# Reviewing a minibinder against a flavin reductase-like domain

The starting design is a 75-residue minibinder that lays two helices and a C-terminal loop against its target, a flavin reductase-like domain-containing protein from Rubrobacteraceae. All structures and outcomes here are computed, and none has been tested experimentally.

Target sequence: MEEQTRSEILKTIPYGFYITGVVGSDGEANGFTTCWVSQVSFEPQQVVIAVRKDQHTHDLIEQGGVFSLNFLDTDQEDLARKFTQPLQPENGTLAGSPYSTGETGAPLFDEAFANLECQVVGKLEAGDHTVFLGEVAAANLGRPADILTDLDTPMEYGG

Starting binder sequence: FHLLNKVYRSKALIARLEIRLALAKANGASDEEIAKIERHLKKSKEMLEFFKRQYVKVQNGNYEDSPDVIKFGPQ

In silico complex, binder last:
Amino acid sequence: MEEQTRSEILKTIPYGFYITGVVGSDGEANGFTTCWVSQVSFEPQQVVIAVRKDQHTHDLIEQGGVFSLNFLDTDQEDLARKFTQPLQPENGTLAGSPYSTGETGAPLFDEAFANLECQVVGKLEAGDHTVFLGEVAAANLGRPADILTDLDTPMEYGG
Amino acid sequence: FHLLNKVYRSKALIARLEIRLALAKANGASDEEIAKIERHLKKSKEMLEFFKRQYVKVQNGNYEDSPDVIKFGPQ
Repeated sequence: MEEQTRSEILKTIPYGFYITGVVGSDGEANGFTTCWVSQVSFEPQQVVIAVRKDQHTHDLIEQGGVFSLNFLDTDQEDLARKFTQPLQPENGTLAGSPYSTGETGAPLFDEAFANLECQVVGKLEAGDHTVFLGEVAAANLGRPADILTDLDTPMEYGG
Repeated sequence: FHLLNKVYRSKALIARLEIRLALAKANGASDEEIAKIERHLKKSKEMLEFFKRQYVKVQNGNYEDSPDVIKFGPQ
């Protein structure tokens, strides 16, 4: 199969936009924009996320053993862009984005329309990413919204 | 290939949003709810034209991402 053909087919997979919130063993909170997310179990409810190995936030997930998923709506492309690079935490905000904590200690970003809190229960090496298996420990629906997807932005991750 | 798929998906999304907007107005939805649908519809029309432009570039043998594509990972 031609390399271009594989890339084209991979780019067809639809995805939404999330901020993955993380907290390290020393209490450092941070976050990064994630697209490669899927539910993989009903009982218990479990999701997977794929995280680049060369990201600081990857190391924080491994240290802390938890993550949050913070759902972005169709008006929030700028927020999705903001979290594509490491941010410095400052007293309850990440570069002006306020967050709280719940059961896991992972940051729950106030601006997201929904949050999931997950405990890491497994991982799988996947080339340049690690797949983290998270068991859903808590959930919050802040407001009704349509999730930001690959149709709503020129932002691209795949191929 | 994937760009033509996105063109089809964008057209379907626009059609659904136009129906949602008409129903929201008919049912007396709040100004805020109507404005959210209108912003999403406007953005979806812009994205349809963006995907069409990218599709034309690929049809002309240009497979490199344009500067208007925003990549946020290695590739």

The binder's N-terminus rests against the target helix carrying E8, K11 and T12. Both binder helices meet an acidic target loop running from D146 to Y157, and the second also reaches target D75 and E77. The binder's tail forms backbone hydrogen bonds with target P154 and E156, then sets its F72 among target F17, M155 and Y157.

Each mutant is compared with the baseline, the best design up to that point. All mutations are in the binder.

## 1. H2K and G73V

Binder H2, in the first helix, hydrogen-bonds to target E8 and lies against K11, while G73 in the tail only grazes target R52 and Y157. Predicted affinity is essentially unchanged. The valine leans on target R52, but the lysine merely brushes T12, and binder F1 lets go of E8. Either the gain and loss offset each other or neither matters much. The starting design remains the baseline.

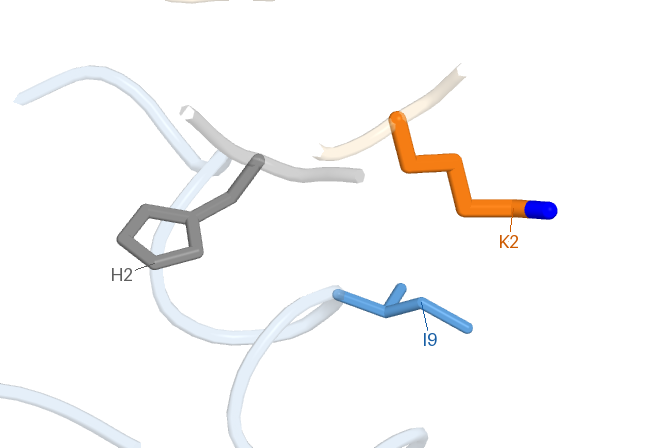
H2K near target I9, with the old binder laid onto the new pose; the old side chain is gray, the new one orange and target residues blue. These views use one predicted model apiece and draw its polar contacts as dashes; the text follows the consensus of the predictions, so the two can differ.

## 2. I70Y

In the binder's tail, I70 touches target P154 and M155 and makes backbone hydrogen bonds to P154 and E156. Computed binding holds level. Tyrosine preserves those bonds, reaches target R81 and hydrogen-bonds to T84. The larger ring fits, but its added contacts bring no clear benefit, and it is not adopted here.

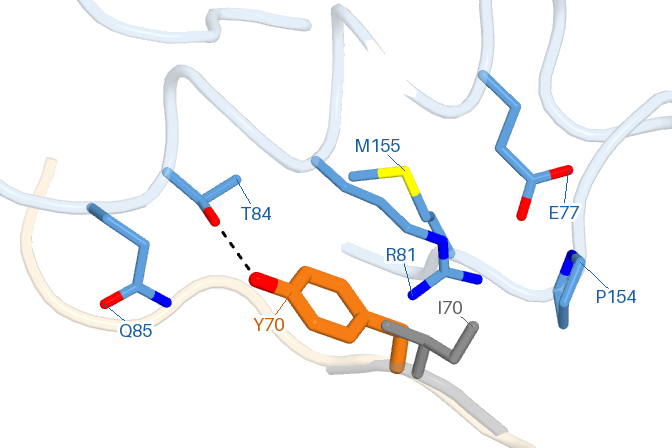
I70Y with target E77, R81, T84, Q85, P154 and M155.

## 3. R20Q and F51L

R20, in the binder's first helix, forms a salt bridge with target D146, and F51 in the second rests on target L151. Predicted affinity falls sharply, so the pair is dropped. Neither replacement keeps a lasting hold on the target. Glutamine lacks the charge, and leucine probably lacks the reach, though either loss could dominate.

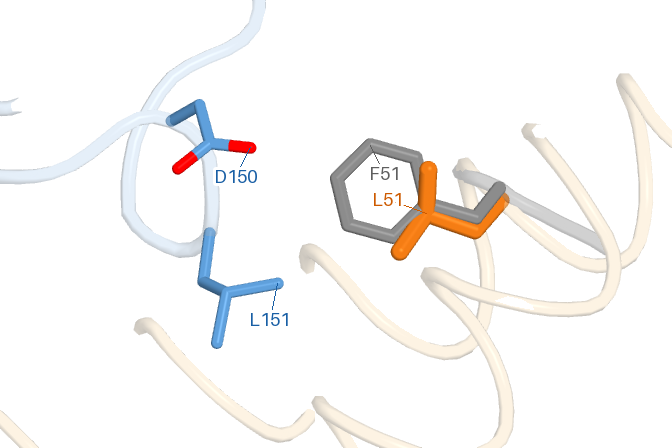
F51L with target D150 and L151.

## 4. V69I

Binder V69 sits in the tail against target E156. The mutation makes no real difference to computed binding, and the baseline stays. Isoleucine touches the same residue, so its extra carbon apparently finds nothing new.

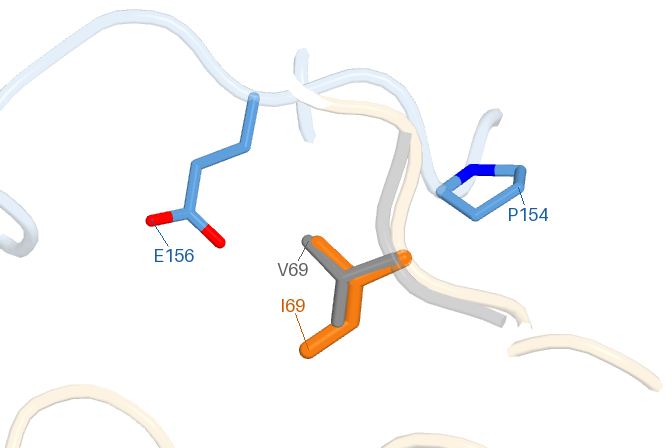
V69I with target P154 and E156.

## 5. F72I

Binder F72 occupies a pocket formed by target F17, T33, C35, T84, M155, E156 and Y157. Predicted affinity stays about where it was. Isoleucine loses target T33 and C35, but retains F17, T84, M155 and Y157 and adds a backbone hydrogen bond to E156. This suggests that the pocket accepts a nonpolar side chain without a ring. The baseline keeps phenylalanine.

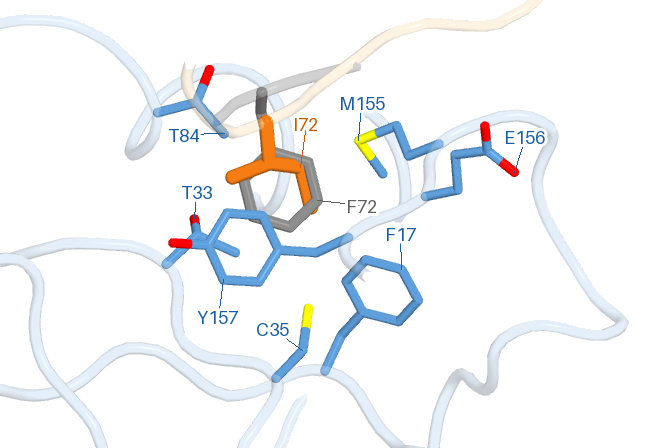
F72I with target F17, T33, C35, T84, M155, E156 and Y157.

## 6. K43R and F51V

Both sites are in the binder's second helix, where K43 pairs with target E77 and F51 covers target L151. Computed binding goes down, and neither mutation is kept. Arginine maintains the salt bridge and hydrogen-bonds to the backbone of target D152, but approaches the like-charged R81. Valine falls short of L151. Shrinking binder F51 has now accompanied a decline twice, though never as the only change.

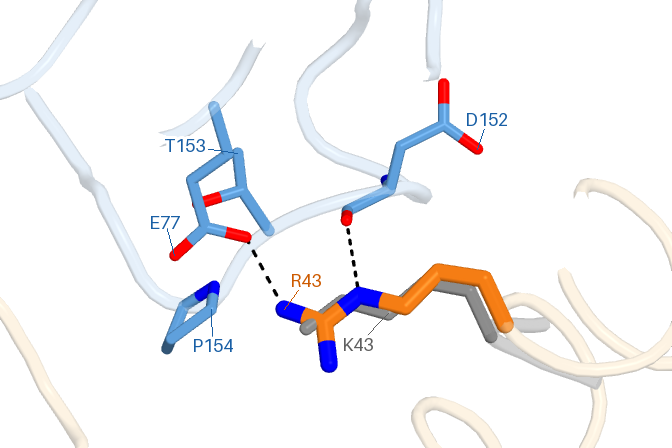
K43R with target E77, D152, T153 and P154.

## 7. D65E

D65, in the binder's tail, lies close to another negative charge, target E156. There is no appreciable change in predicted affinity, and the mutation is set aside. Glutamate has no persistent target partner, which suggests that the original repulsion costs little.

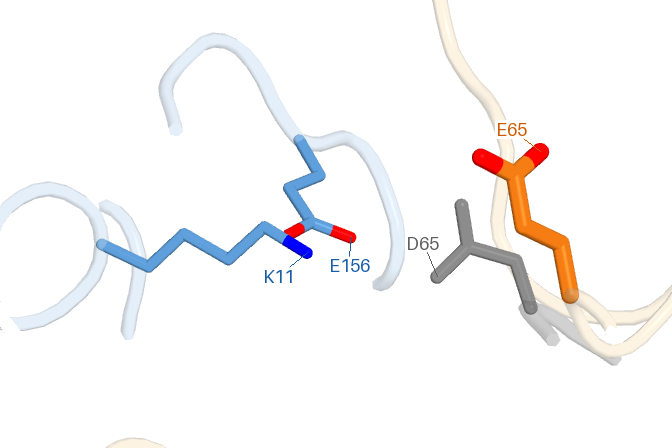
D65E with target K11 and E156.

## 8. K6E and Y63F

K6, in the binder's first helix, leans against target L151, and Y63 in the tail skims target Q4. This mutant's predicted affinity falls, leaving the baseline in place. Phenylalanine settles against Q4, while glutamate puts a negative charge beside target D150. That repulsion is the likelier cause, although the mutations are not separated.

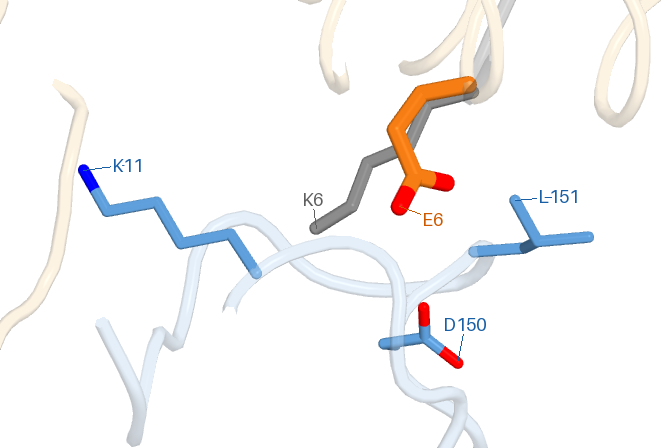
K6E with target K11, D150 and L151.

## 9. L13Q

Binder L13 lies in the first helix, touching target L151. Computed binding goes up, and L13Q enters the baseline. Glutamine keeps that contact and adds a hydrogen bond to target D152. It probably suits this spot because its carbon stem can meet the leucine while its amide serves the neighboring acid. Elsewhere, binder K6 leaves L151, and binder D65 gains a salt bridge to target K11 while nearing the like-charged E8.

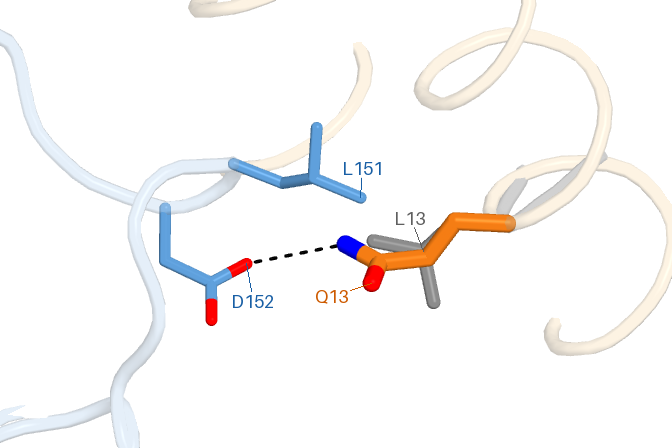
L13Q with target L151 and D152.

## 10. I70Y with Q13 present

The tail's I70 still touches target P154 and M155, with its backbone bonded to P154 and E156. Predicted affinity again holds steady. Tyrosine now hydrogen-bonds to both target T84 and Q85, while binder F1 loses touch with target I9. Such bonds may do little more than replace bonds to water. The baseline retains isoleucine.

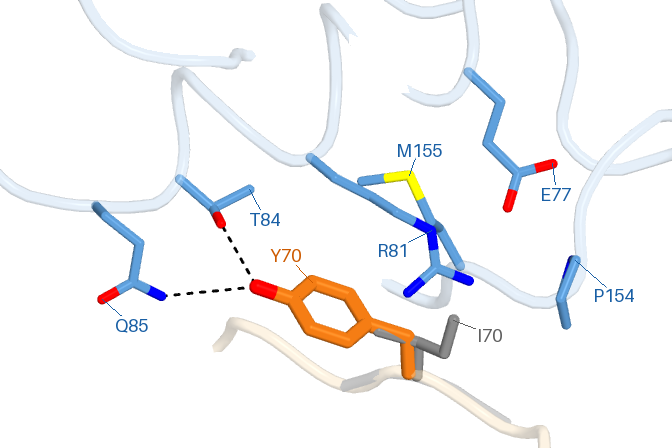
I70Y in the L13Q background, with target E77, R81, T84, Q85, P154 and M155.

## 11. H2R and R9N

In the binder's first helix, H2 hydrogen-bonds to target E8, while R9 lies across target P14 and L151 and forms a salt bridge with D150. Computed binding goes down steeply, and both mutations are discarded. The new arginine pairs with target E8 and E156 but sits near the positive K11, and binder F1 comes away from E8 and I9. Asparagine keeps only target L151. Losing the D150 bridge is a plausible cause, and the disturbed N-terminus may add to it.

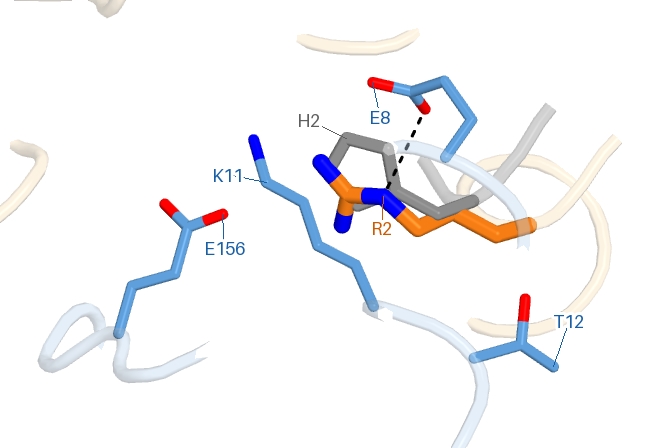
H2R with target E8, K11, T12 and E156.

## 12. R9F and K43T

These mutations replace a positive residue in each binder helix: R9, paired with target D150, and K43, paired with target E77. The result is a fall in predicted affinity, so the baseline stands. Phenylalanine touches target L151 and threonine touches D152, but both salt bridges are gone, as is the one from binder D65 to target K11. Uncharged contacts seem a poor substitute on this acidic surface.

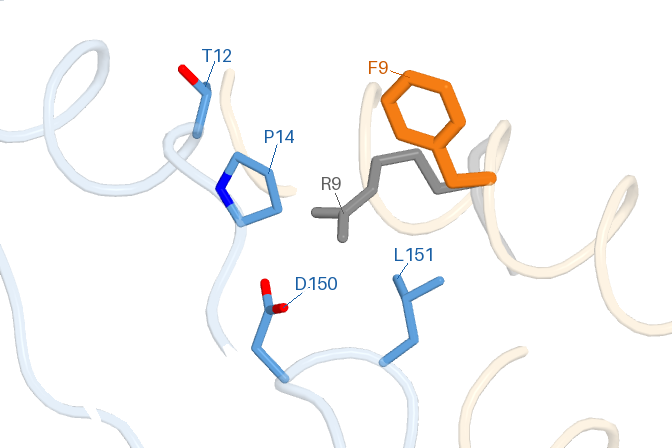
R9F with target T12, P14, D150 and L151.

## 13. S10P and V69Q

S10, within the binder's first helix, has only a glancing contact with target L151, and V69 in the tail rests on target E156. Computed binding goes down by a wide margin, and the mutant is abandoned. The binder changes position, with proline against L151 and glutamine hardly reaching E156. Binder I70 also loses its backbone bond to target P154. Proline may distort the helix, since it cannot donate a backbone hydrogen bond, but the glutamine could also unsettle the tail.

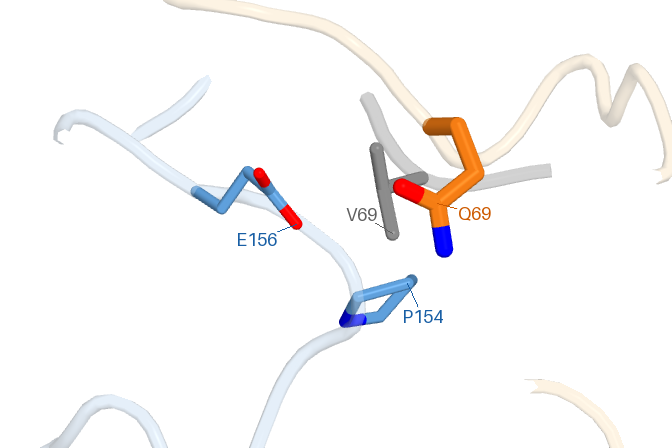
V69Q with target P154 and E156.

## 14. F1M and L3W

Binder F1 touches target E8, I9 and T12 and bonds to E8 through its backbone, while L3 in the first helix has no regular target contact. Predicted affinity rises, and both mutations are carried forward. Methionine preserves the backbone bond and the I9 contact, and tryptophan reaches target E156. That glutamate also gains a hydrogen bond from binder H2 and a salt bridge from binder K6, which leaves target D150. Closer engagement of E156 may explain the gain, but neither mutation can be credited alone.

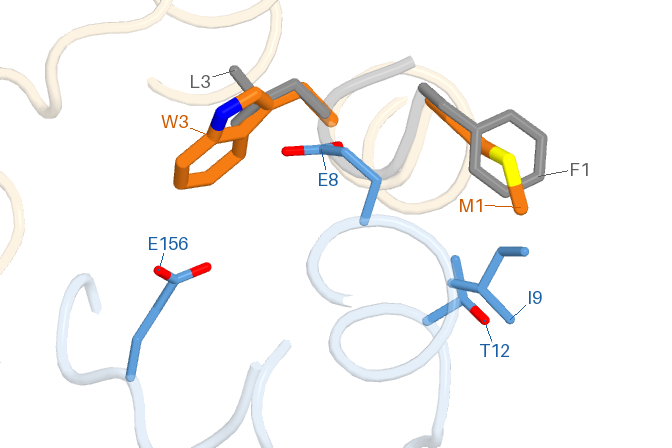
F1M and L3W with target E8, I9, T12 and E156.

## 15. V69L and I70Y

In the binder's tail, V69 contacts target E156, and I70 touches target R81, P154 and M155 while making its usual backbone bonds. With this pair, computed binding goes up, and the mutant becomes the baseline. Leucine stays on E156, and tyrosine hydrogen-bonds to target T84 and Q85. Binder F72 gains a backbone hydrogen bond to target R52. Binder K6 regains target D150 and binder R9 regains target P14, while binder H2 and W3 release E156.

Because I70Y alone is neutral in two earlier backgrounds, the benefit may come from the leucine, the combination or the altered N-terminus making the tyrosine useful. The contacts do not settle which.

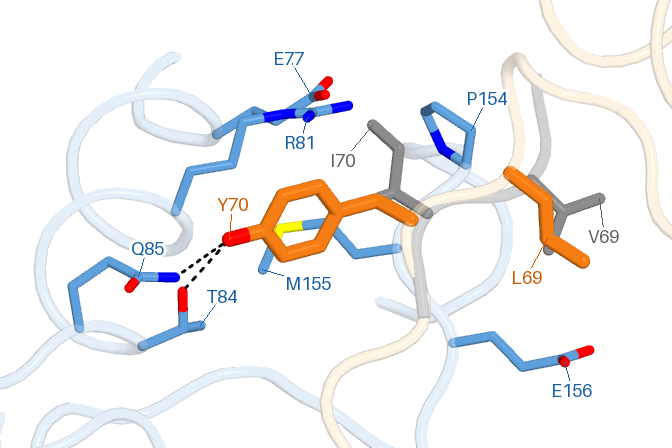
I70Y and V69L with target E77, R81, T84, Q85, P154, M155 and E156.

## 16. H2K and Y70S

Binder H2 hydrogen-bonds to target E8. Binder Y70 lies against target R81, T84 and M155, hydrogen-bonds to T84 and Q85, and joins its backbone to P154 and E156. Predicted affinity falls, and the baseline is retained. The binder sits differently, with serine moving to target R52 and Y157 and binder F72 losing target F17 and T33. Lysine pairs with target E156 but approaches the like-charged K11. Since the earlier mutant containing H2K is neutral, lost bulk at binder position 70 is the stronger suspect.

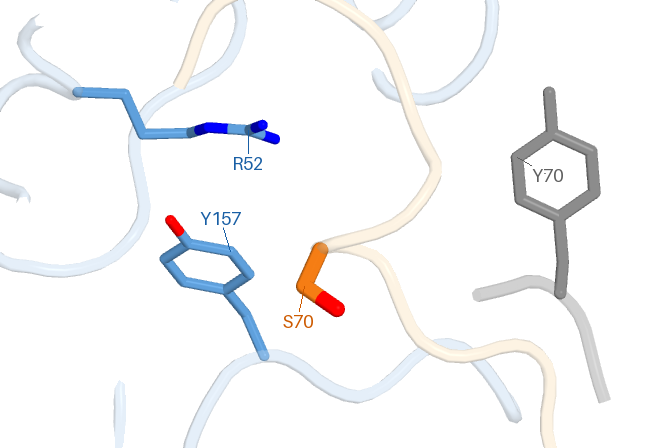
Y70S with target R52 and Y157, with the old binder laid onto the new pose.

## The resulting design and what the target favors

The best design is mutant 15, which carries F1M, L3W, L13Q, V69L and I70Y. Its predicted affinity is far above that of the start, and its interface is modelled with confidence.

Final binder sequence: MHWLNKVYRSKAQIARLEIRLALAKANGASDEEIAKIERHLKKSKEMLEFFKRQYVKVQNGNYEDSPDLYKFGPQ

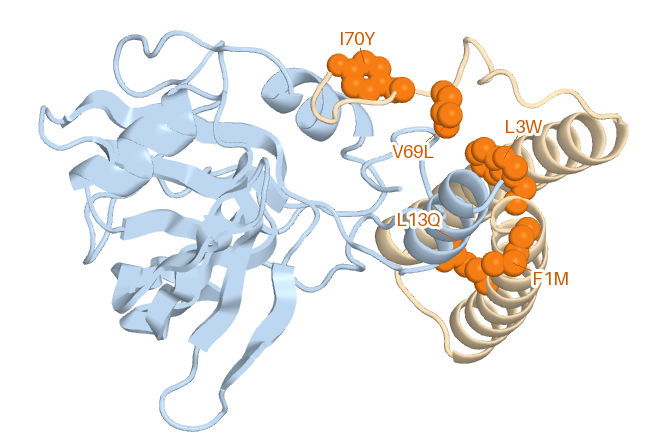
The final complex, with the target in pale blue, the binder in pale orange and side chains that differ from the start as orange spheres.

The predictions favor positive side chains facing the target's acids: binder K6 and R9 at D150, R20 at D146, and K43 at E77. Binder K36 and R39 also pair with target D75, but are untested. Around target L151, the preference appears to be for a large nonpolar residue at binder position 51 and for glutamine at 13, which also reaches target D152. L13Q is the only gain traced to a single mutation.

In the binder's tail, the predictions favor keeping the backbone bonds to target P154 and E156, with an aliphatic residue at 69, a bulky one at 70 and a nonpolar one at 72 for the pocket beside target F17. At the N-terminus, they favor M1 and W3 together, alongside the original H2 at target E8.

The changes to avoid are an acid beside target D150, removal of the helices' salt bridges, a smaller residue at binder position 51 or 70, and proline within the first helix. Each warning comes from double mutants, so the individual costs remain uncertain.